User: The target is a ProQ/FinO domain-containing protein from Enterobacterales: MHPADAVQTLSTHWPGLFAGDQLRPLAIGVMEQLFADAERRALPLSNKVIRRCLKTLTRTETYLSSLTAGVACYNADGSVESLIPPERERAATAKLAWVRADKLKKQAAKTAATDEKKEH

The starting design is a 78-residue minibinder: NKKIIKKIKKKYKKKKKIIEKIGKKAIKKIKKKEKEGILSAEETKDMIFYAKMDFYDILDDAEDEMQAKVKKVRKKSQ

How does it sit on the target?

Expert: The prediction finds no reliable placement for it. Every structure and binding effect discussed here is computed, not measured. Substitutions always refer to the binder, and each design is compared with the incumbent, the best one so far.

User: What does Y50E + Y56G do? Both tyrosines are in the binder's second helix, with no dependable contacts yet.

Expert: This design is predicted to bind better and becomes the incumbent. E50 forms salt bridges with target R59 and K95, while the backbone of G56 hydrogen-bonds to target R51. An acid plausibly suits those two basic side chains, and glycine may allow a close approach, but the two contributions are not separated here.

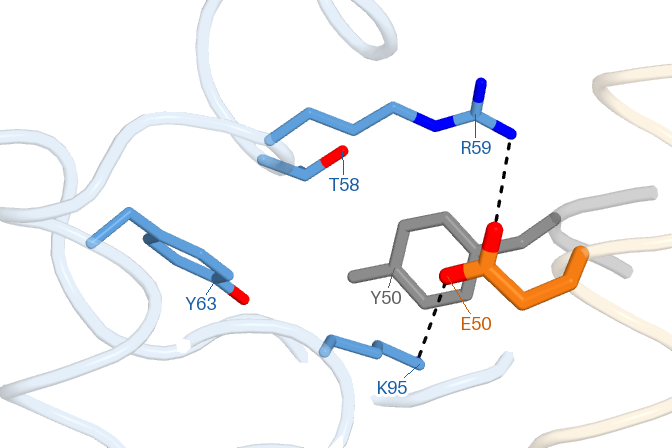
Y50E is shown near target R59 and K95, with the old side chain gray, the new one orange and target residues blue. The close-ups each come from a single predicted structure, whose polar contacts are dashed; the discussion ignores those that don't recur across predictions.

User: And E42V, earlier in that helix? The glutamate lies against target P85 and E87.

Expert: Predicted binding improves, so V42 is kept. It touches the same two residues, while binder S40 gains a hydrogen bond to target E87 and binder F49 meets target T58. Valine probably offers the proline a better nonpolar partner and removes a negative charge from beside E87.

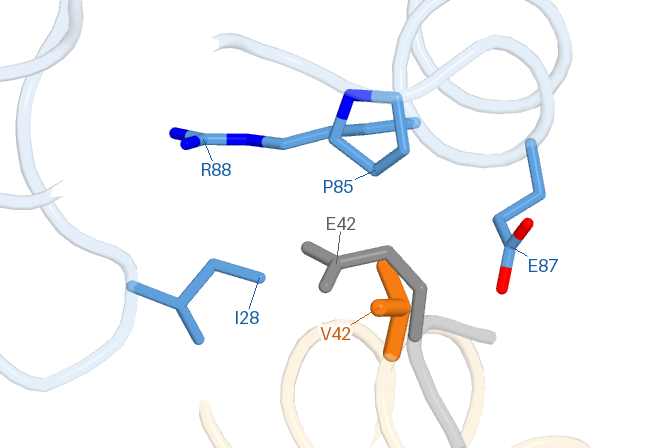
E42V is shown with target P85 and E87.

User: What about I8A + M53L + E65V? M53 rests against target K55. I8, in the first helix, and E65, in the second, have no lasting target contact.

Expert: All three carry forward, because the design is predicted to bind better. L53 reaches target M31 and R59 as well as K55, while A8 and V65 stay off the interface. Leucine may fit well among the methionine and the hydrocarbon stems of the basic residues, though the gain belongs to the trio.

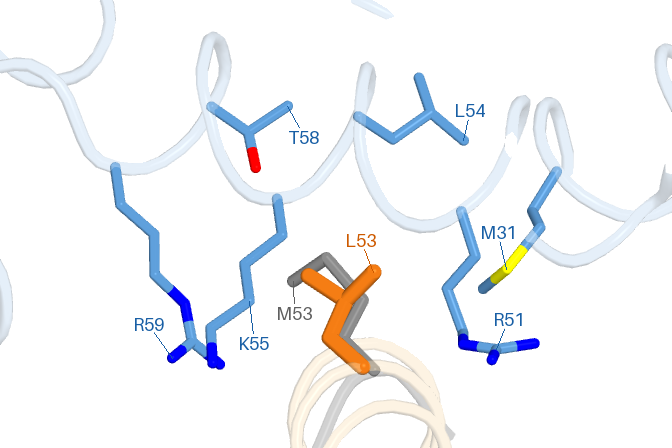
M53L is shown with target M31, K55 and R59.

User: G56 has its backbone hydrogen bond to target R51. What happens with G56E?

Expert: It is predicted to bind worse. E56 leans on R51 without that hydrogen bond, and binder L53 loses target M31. New salt bridges join binder D54 to target K55, and binder D57 and D61 to target R52, but they do not compensate. A side chain here likely shifts the helix from its close fit, so glycine stays.

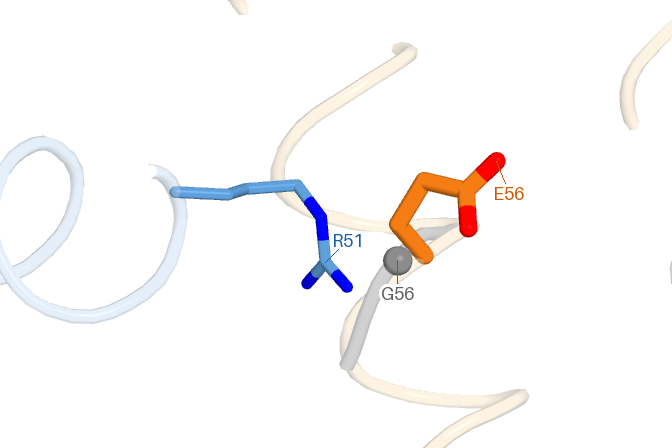
G56E is shown beside target R51.

User: How does F49M + L53Y + D54W fare? F49 touches target M31 and T58, L53 touches target M31, K55 and R59, and D54 forms a salt bridge with R59.

Expert: The prediction is for worse binding, and the incumbent stands. M49 contacts target I28, Y53 meets target M31, R51, L54 and K55, and W54 finds no stable partner. The lost salt bridge or a bulky ring at 53 could be responsible, as could the change at 49.

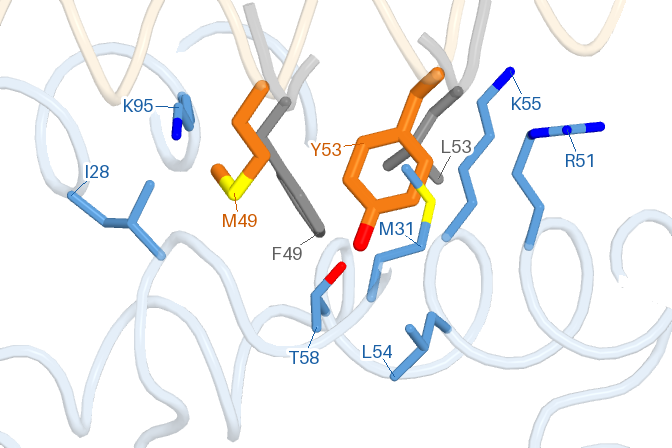
L53Y and F49M are shown with target I28, M31, K55 and T58.

User: What about L53H alone, replacing the leucine that sits against target M31, K55 and R59?

Expert: Predicted binding is far worse, and the binder can no longer be placed reliably. A polar ring is probably a poor match for the largely nonpolar contacts that leucine makes. L53 remains.

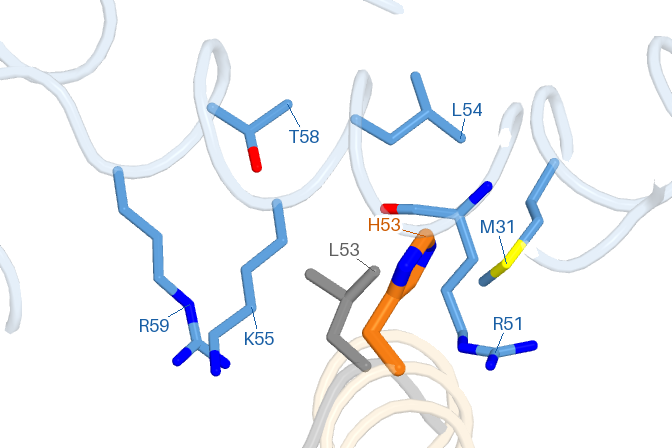
L53H, overlaid on the incumbent's pose, is shown with target M31, K55 and R59.

User: E50 pairs with target R59 and K95. What does E50Y do?

Expert: Restoring the tyrosine is predicted to make binding worse, so E50 stays. Y50 hydrogen-bonds to the backbone of target T58 and lies against T58 and K95. Both salt bridges go, however, along with one from binder D46 to K95. This suggests that charge matters more here than a ring's broad surface.

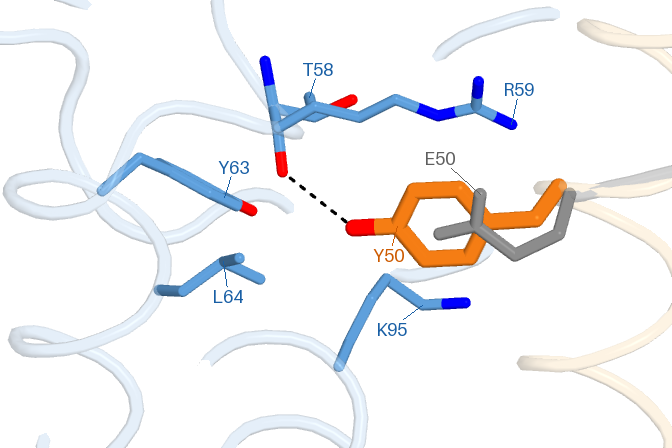
E50Y is shown with target T58, R59 and K95.

User: And D46E + E50Y? In the incumbent, both acids pair with target K95, and E50 also with R59.

Expert: This one is predicted to bind far worse and is dropped. Y50 makes the same contacts as before, E46 pairs with target R88 instead, and binder G56 loses its hydrogen bond to target R51. The decline exceeds that of E50Y alone, so the longer acid seems to add harm, perhaps by displacing the helix.

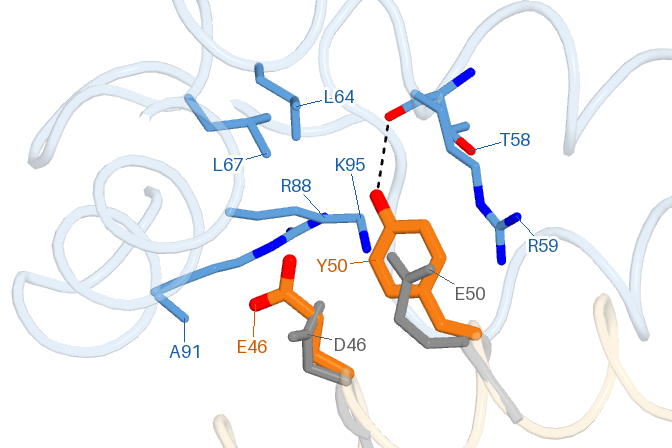
E50Y and D46E are shown with target T58, R59, R88 and K95.

User: What comes of F49R + D57S? F49 contacts target M31 and T58, and D57 lies along target K55 in a salt bridge.

Expert: The pair is predicted to bind better, giving a new incumbent. R49 rests against target I28, and S57 hydrogen-bonds to K55 while staying against it. Yet R49 is near the like charge of target R88, binder D46 loses its bridge to target K95, and binder L53 leaves target M31. Binder E50 also stops nestling against K95, though their salt bridge holds. These contacts do not readily explain the gain, and neither substitution can claim it alone.

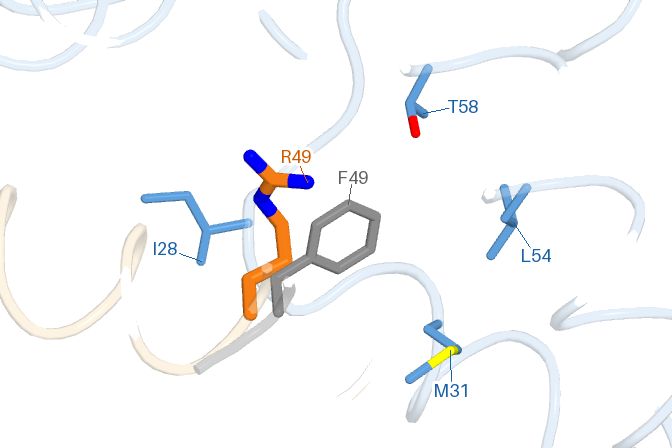
F49R is shown with target I28, M31 and T58.

User: L53 now touches just target K55. What about L53W?

Expert: Binding is predicted to be far worse, with no dependable placement, so leucine is retained. Tryptophan is probably too large. Together with the histidine and tyrosine designs, this suggests that rings fit poorly here.

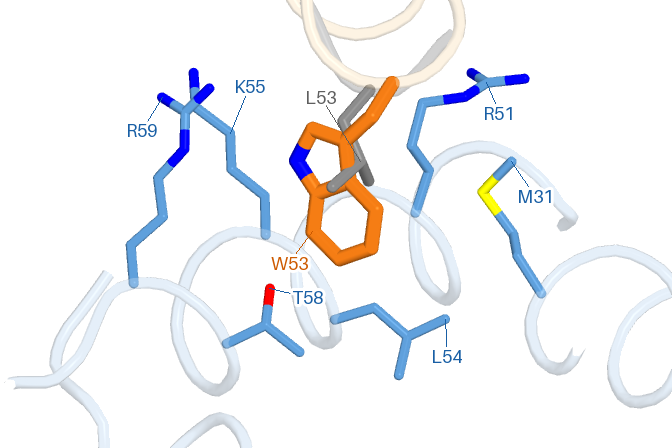
L53W is shown with target M31, K55 and R59.

User: How about E50N + S57A? E50 bridges target R59 and K95, and S57 hydrogen-bonds to target K55.

Expert: The design is predicted to bind far worse and is set aside. N50 makes only a hydrogen bond to R59, and A57 touches K55 without one. Losing the charge at 50 is a likely cause, as with E50Y, but the missing serine hydroxyl may contribute.

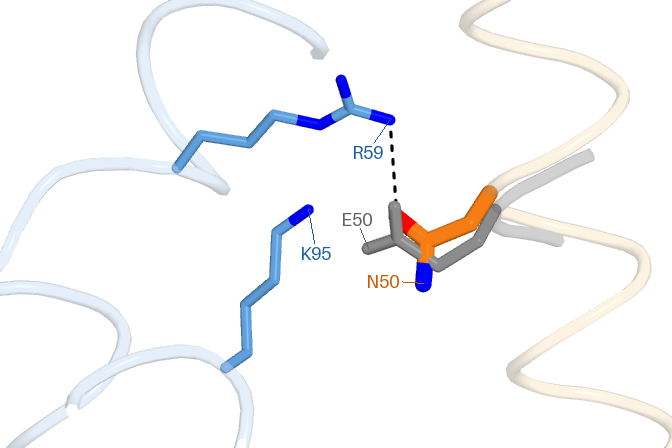
E50N is shown with target R59 and K95.

User: What does D46K + D64A do? D46 only grazes target I28, R88 and A91, while D64 forms salt bridges with target K48 and R52.

Expert: The predicted result is far worse binding and no trustworthy pose, so both aspartates stay. Lysine brings positive charge toward R88, and alanine cannot form salt bridges. Either could hurt on so basic a surface.

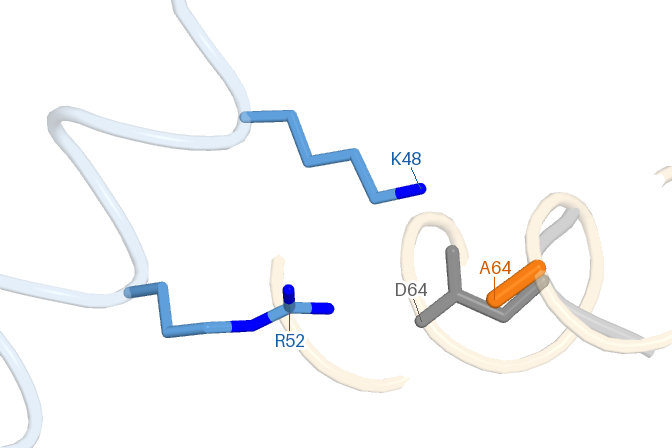
D64A, overlaid on the incumbent's pose, is shown with target K48 and R52.

User: And V42E + D46N + E50Y? V42 lies against target P85 and E87, D46 skims target I28, R88 and A91, and E50 pairs with target R59 and K95.

Expert: It is predicted to bind far worse, again without a reliable placement, and nothing carries forward. The design undoes two favorable choices, at 42 and 50, so the effect of D46N cannot be singled out.

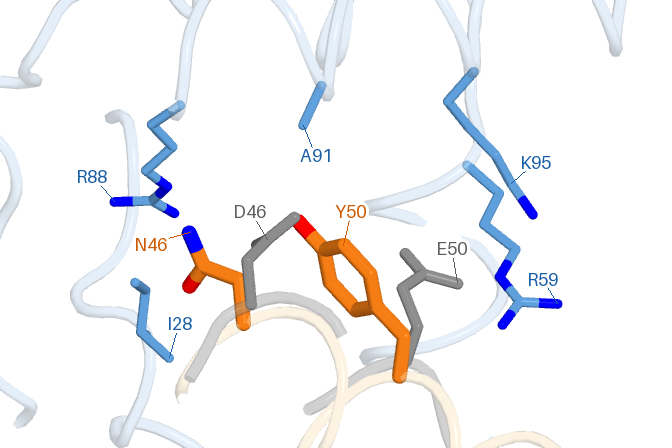
E50Y and D46N, overlaid on the incumbent's pose, are shown with target R59, R88 and K95.

User: What about D46S by itself, where the aspartate just brushes target I28, R88 and A91?

Expert: That one change is predicted to make binding far worse, so D46 is kept. S46 still grazes I28 and R88, and binder R49 moves away from R88 into a salt bridge with target E32. The contacts do not account for so large a loss. Aspartate's charge may help offset nearby basic residues, although the D46E design suggests that length matters too.

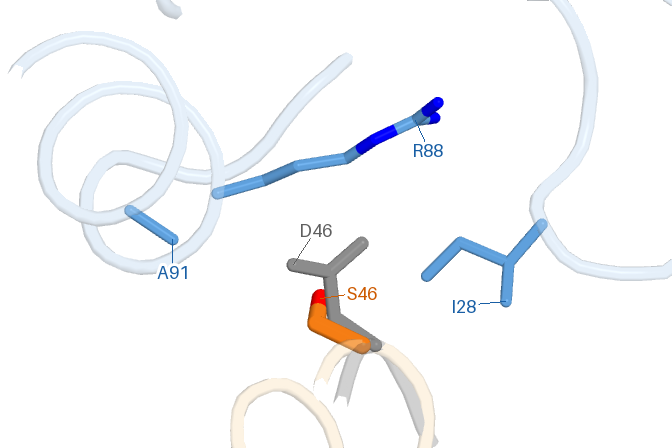
D46S is shown with target I28, R88 and A91.

User: Binder L59, in the second helix, has no lasting target contact. What does L59I do?

Expert: Predicted binding is about the same, and the incumbent stays. I59 also makes no stable contact, so a similar nonpolar side chain probably serves equally well. Binder R49 leaves the vicinity of target R88, with no evident benefit.

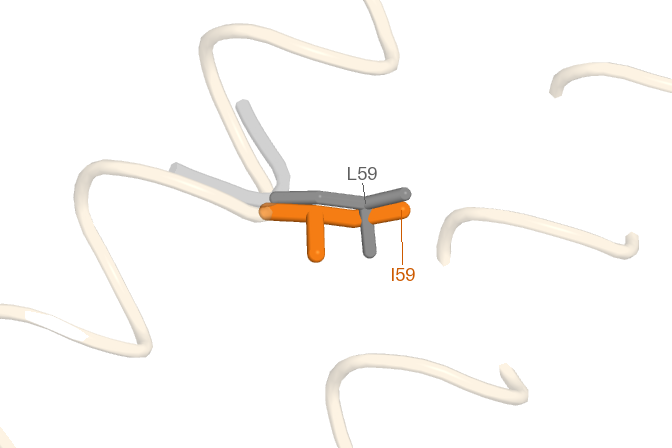
L59I is shown with no target residue near enough to draw.

User: And M47A + V73A? Neither residue, both in the second helix, consistently touches the target.

Expert: The design is predicted to bind about as well as the incumbent, which is retained. Neither alanine engages the target, which likely explains why trimming these side chains matters little.

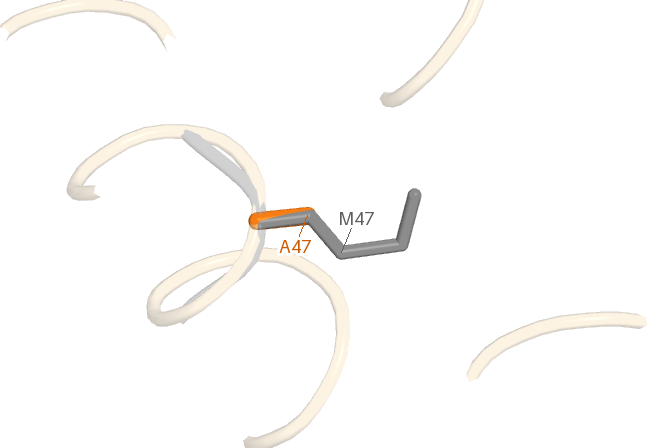
M47A is shown with no target residue in drawing range.

User: What about S40T + Q67E? S40, in a binder loop, brushes target E87, and Q67, in the second helix, has no regular partner.

Expert: Predicted binding is essentially unchanged, so neither is adopted. T40 grazes E87 as serine does, and E67 adds a salt bridge to target K48. That lysine already pairs with binder E63 and D64, so another acid may offer little.

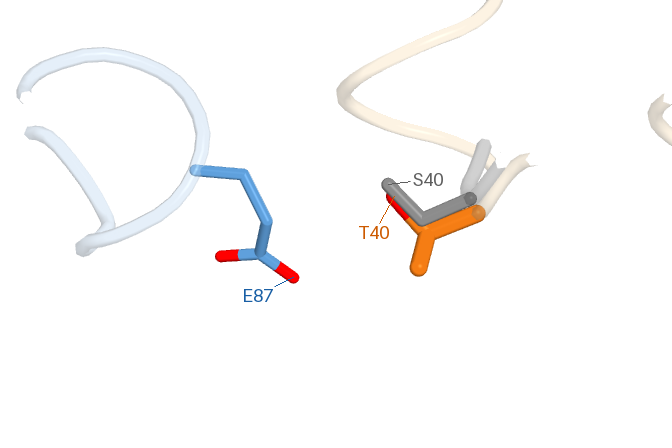
S40T is shown beside target E87.

User: How does S57G + D64L do? S57 lies against target K55 and hydrogen-bonds to it, and D64 bridges target K48 and R52.

Expert: It is predicted to bind worse, and the incumbent holds. G57 only skims target R51, and L64 has no stable contact. The lost polar interactions are a plausible cause, and glycine may also loosen the helix, but the two substitutions cannot be disentangled.

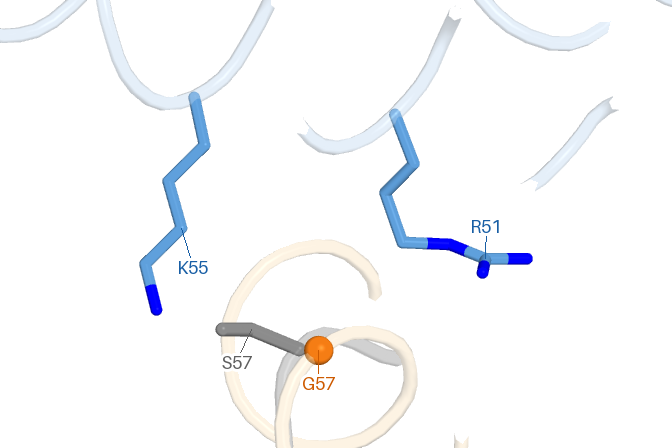
S57G is shown with target R51 and K55.

User: Which design is best overall?

Expert: It is the one carrying I8A + E42V + F49R + Y50E + M53L + Y56G + D57S + E65V: NKKIIKKAKKKYKKKKKIIEKIGKKAIKKIKKKEKEGILSAVETKDMIREAKLDFGSILDDAEDVMQAKVKKVRKKSQ

It is predicted to bind far better than the starting design, with a confidently modelled interface along its second helix.

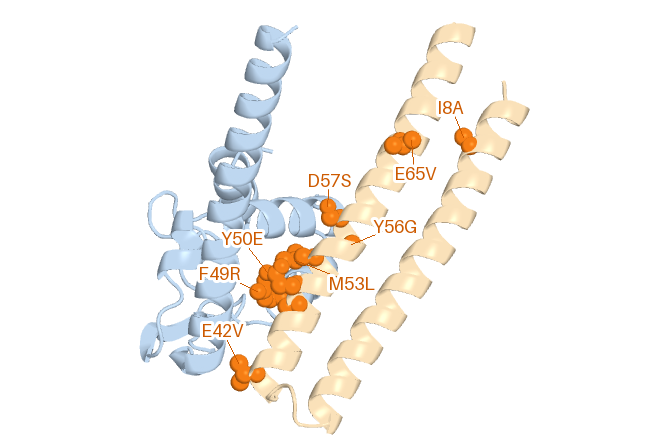
The final complex is shown with the target pale blue, the binder pale orange and the side chains that differ from the start as orange spheres.

User: What does this target want from a binder?

Expert: The predictions favor a helix that presents acids to the target's basic surface. Binder E50 pairs with target R59 and K95, and D54 with R59. Further along, binder D60 pairs with target R51, E63 with K48, and D64 with K48 and R52. Binder K52 supplies the opposite charge for target E32. Of these, E50 has the clearest support, while 54 and 64 change only alongside other positions. Aspartate is also favored at binder 46, despite its faint contacts.

Between the charges, the predictions favor compact side chains: valine at 42 against target P85 and E87, leucine at 53 against target K55, and glycine at 56 near target R51. Binder R49 against target I28 and S57 against target K55 are supported as a pair.

They disfavor rings at 53, glutamate at 42 or 56, and replacing D46 or E50. Extra salt bridges do not necessarily improve predicted binding, and modest changes off the interface, at binder 47, 59 and 73, make little difference.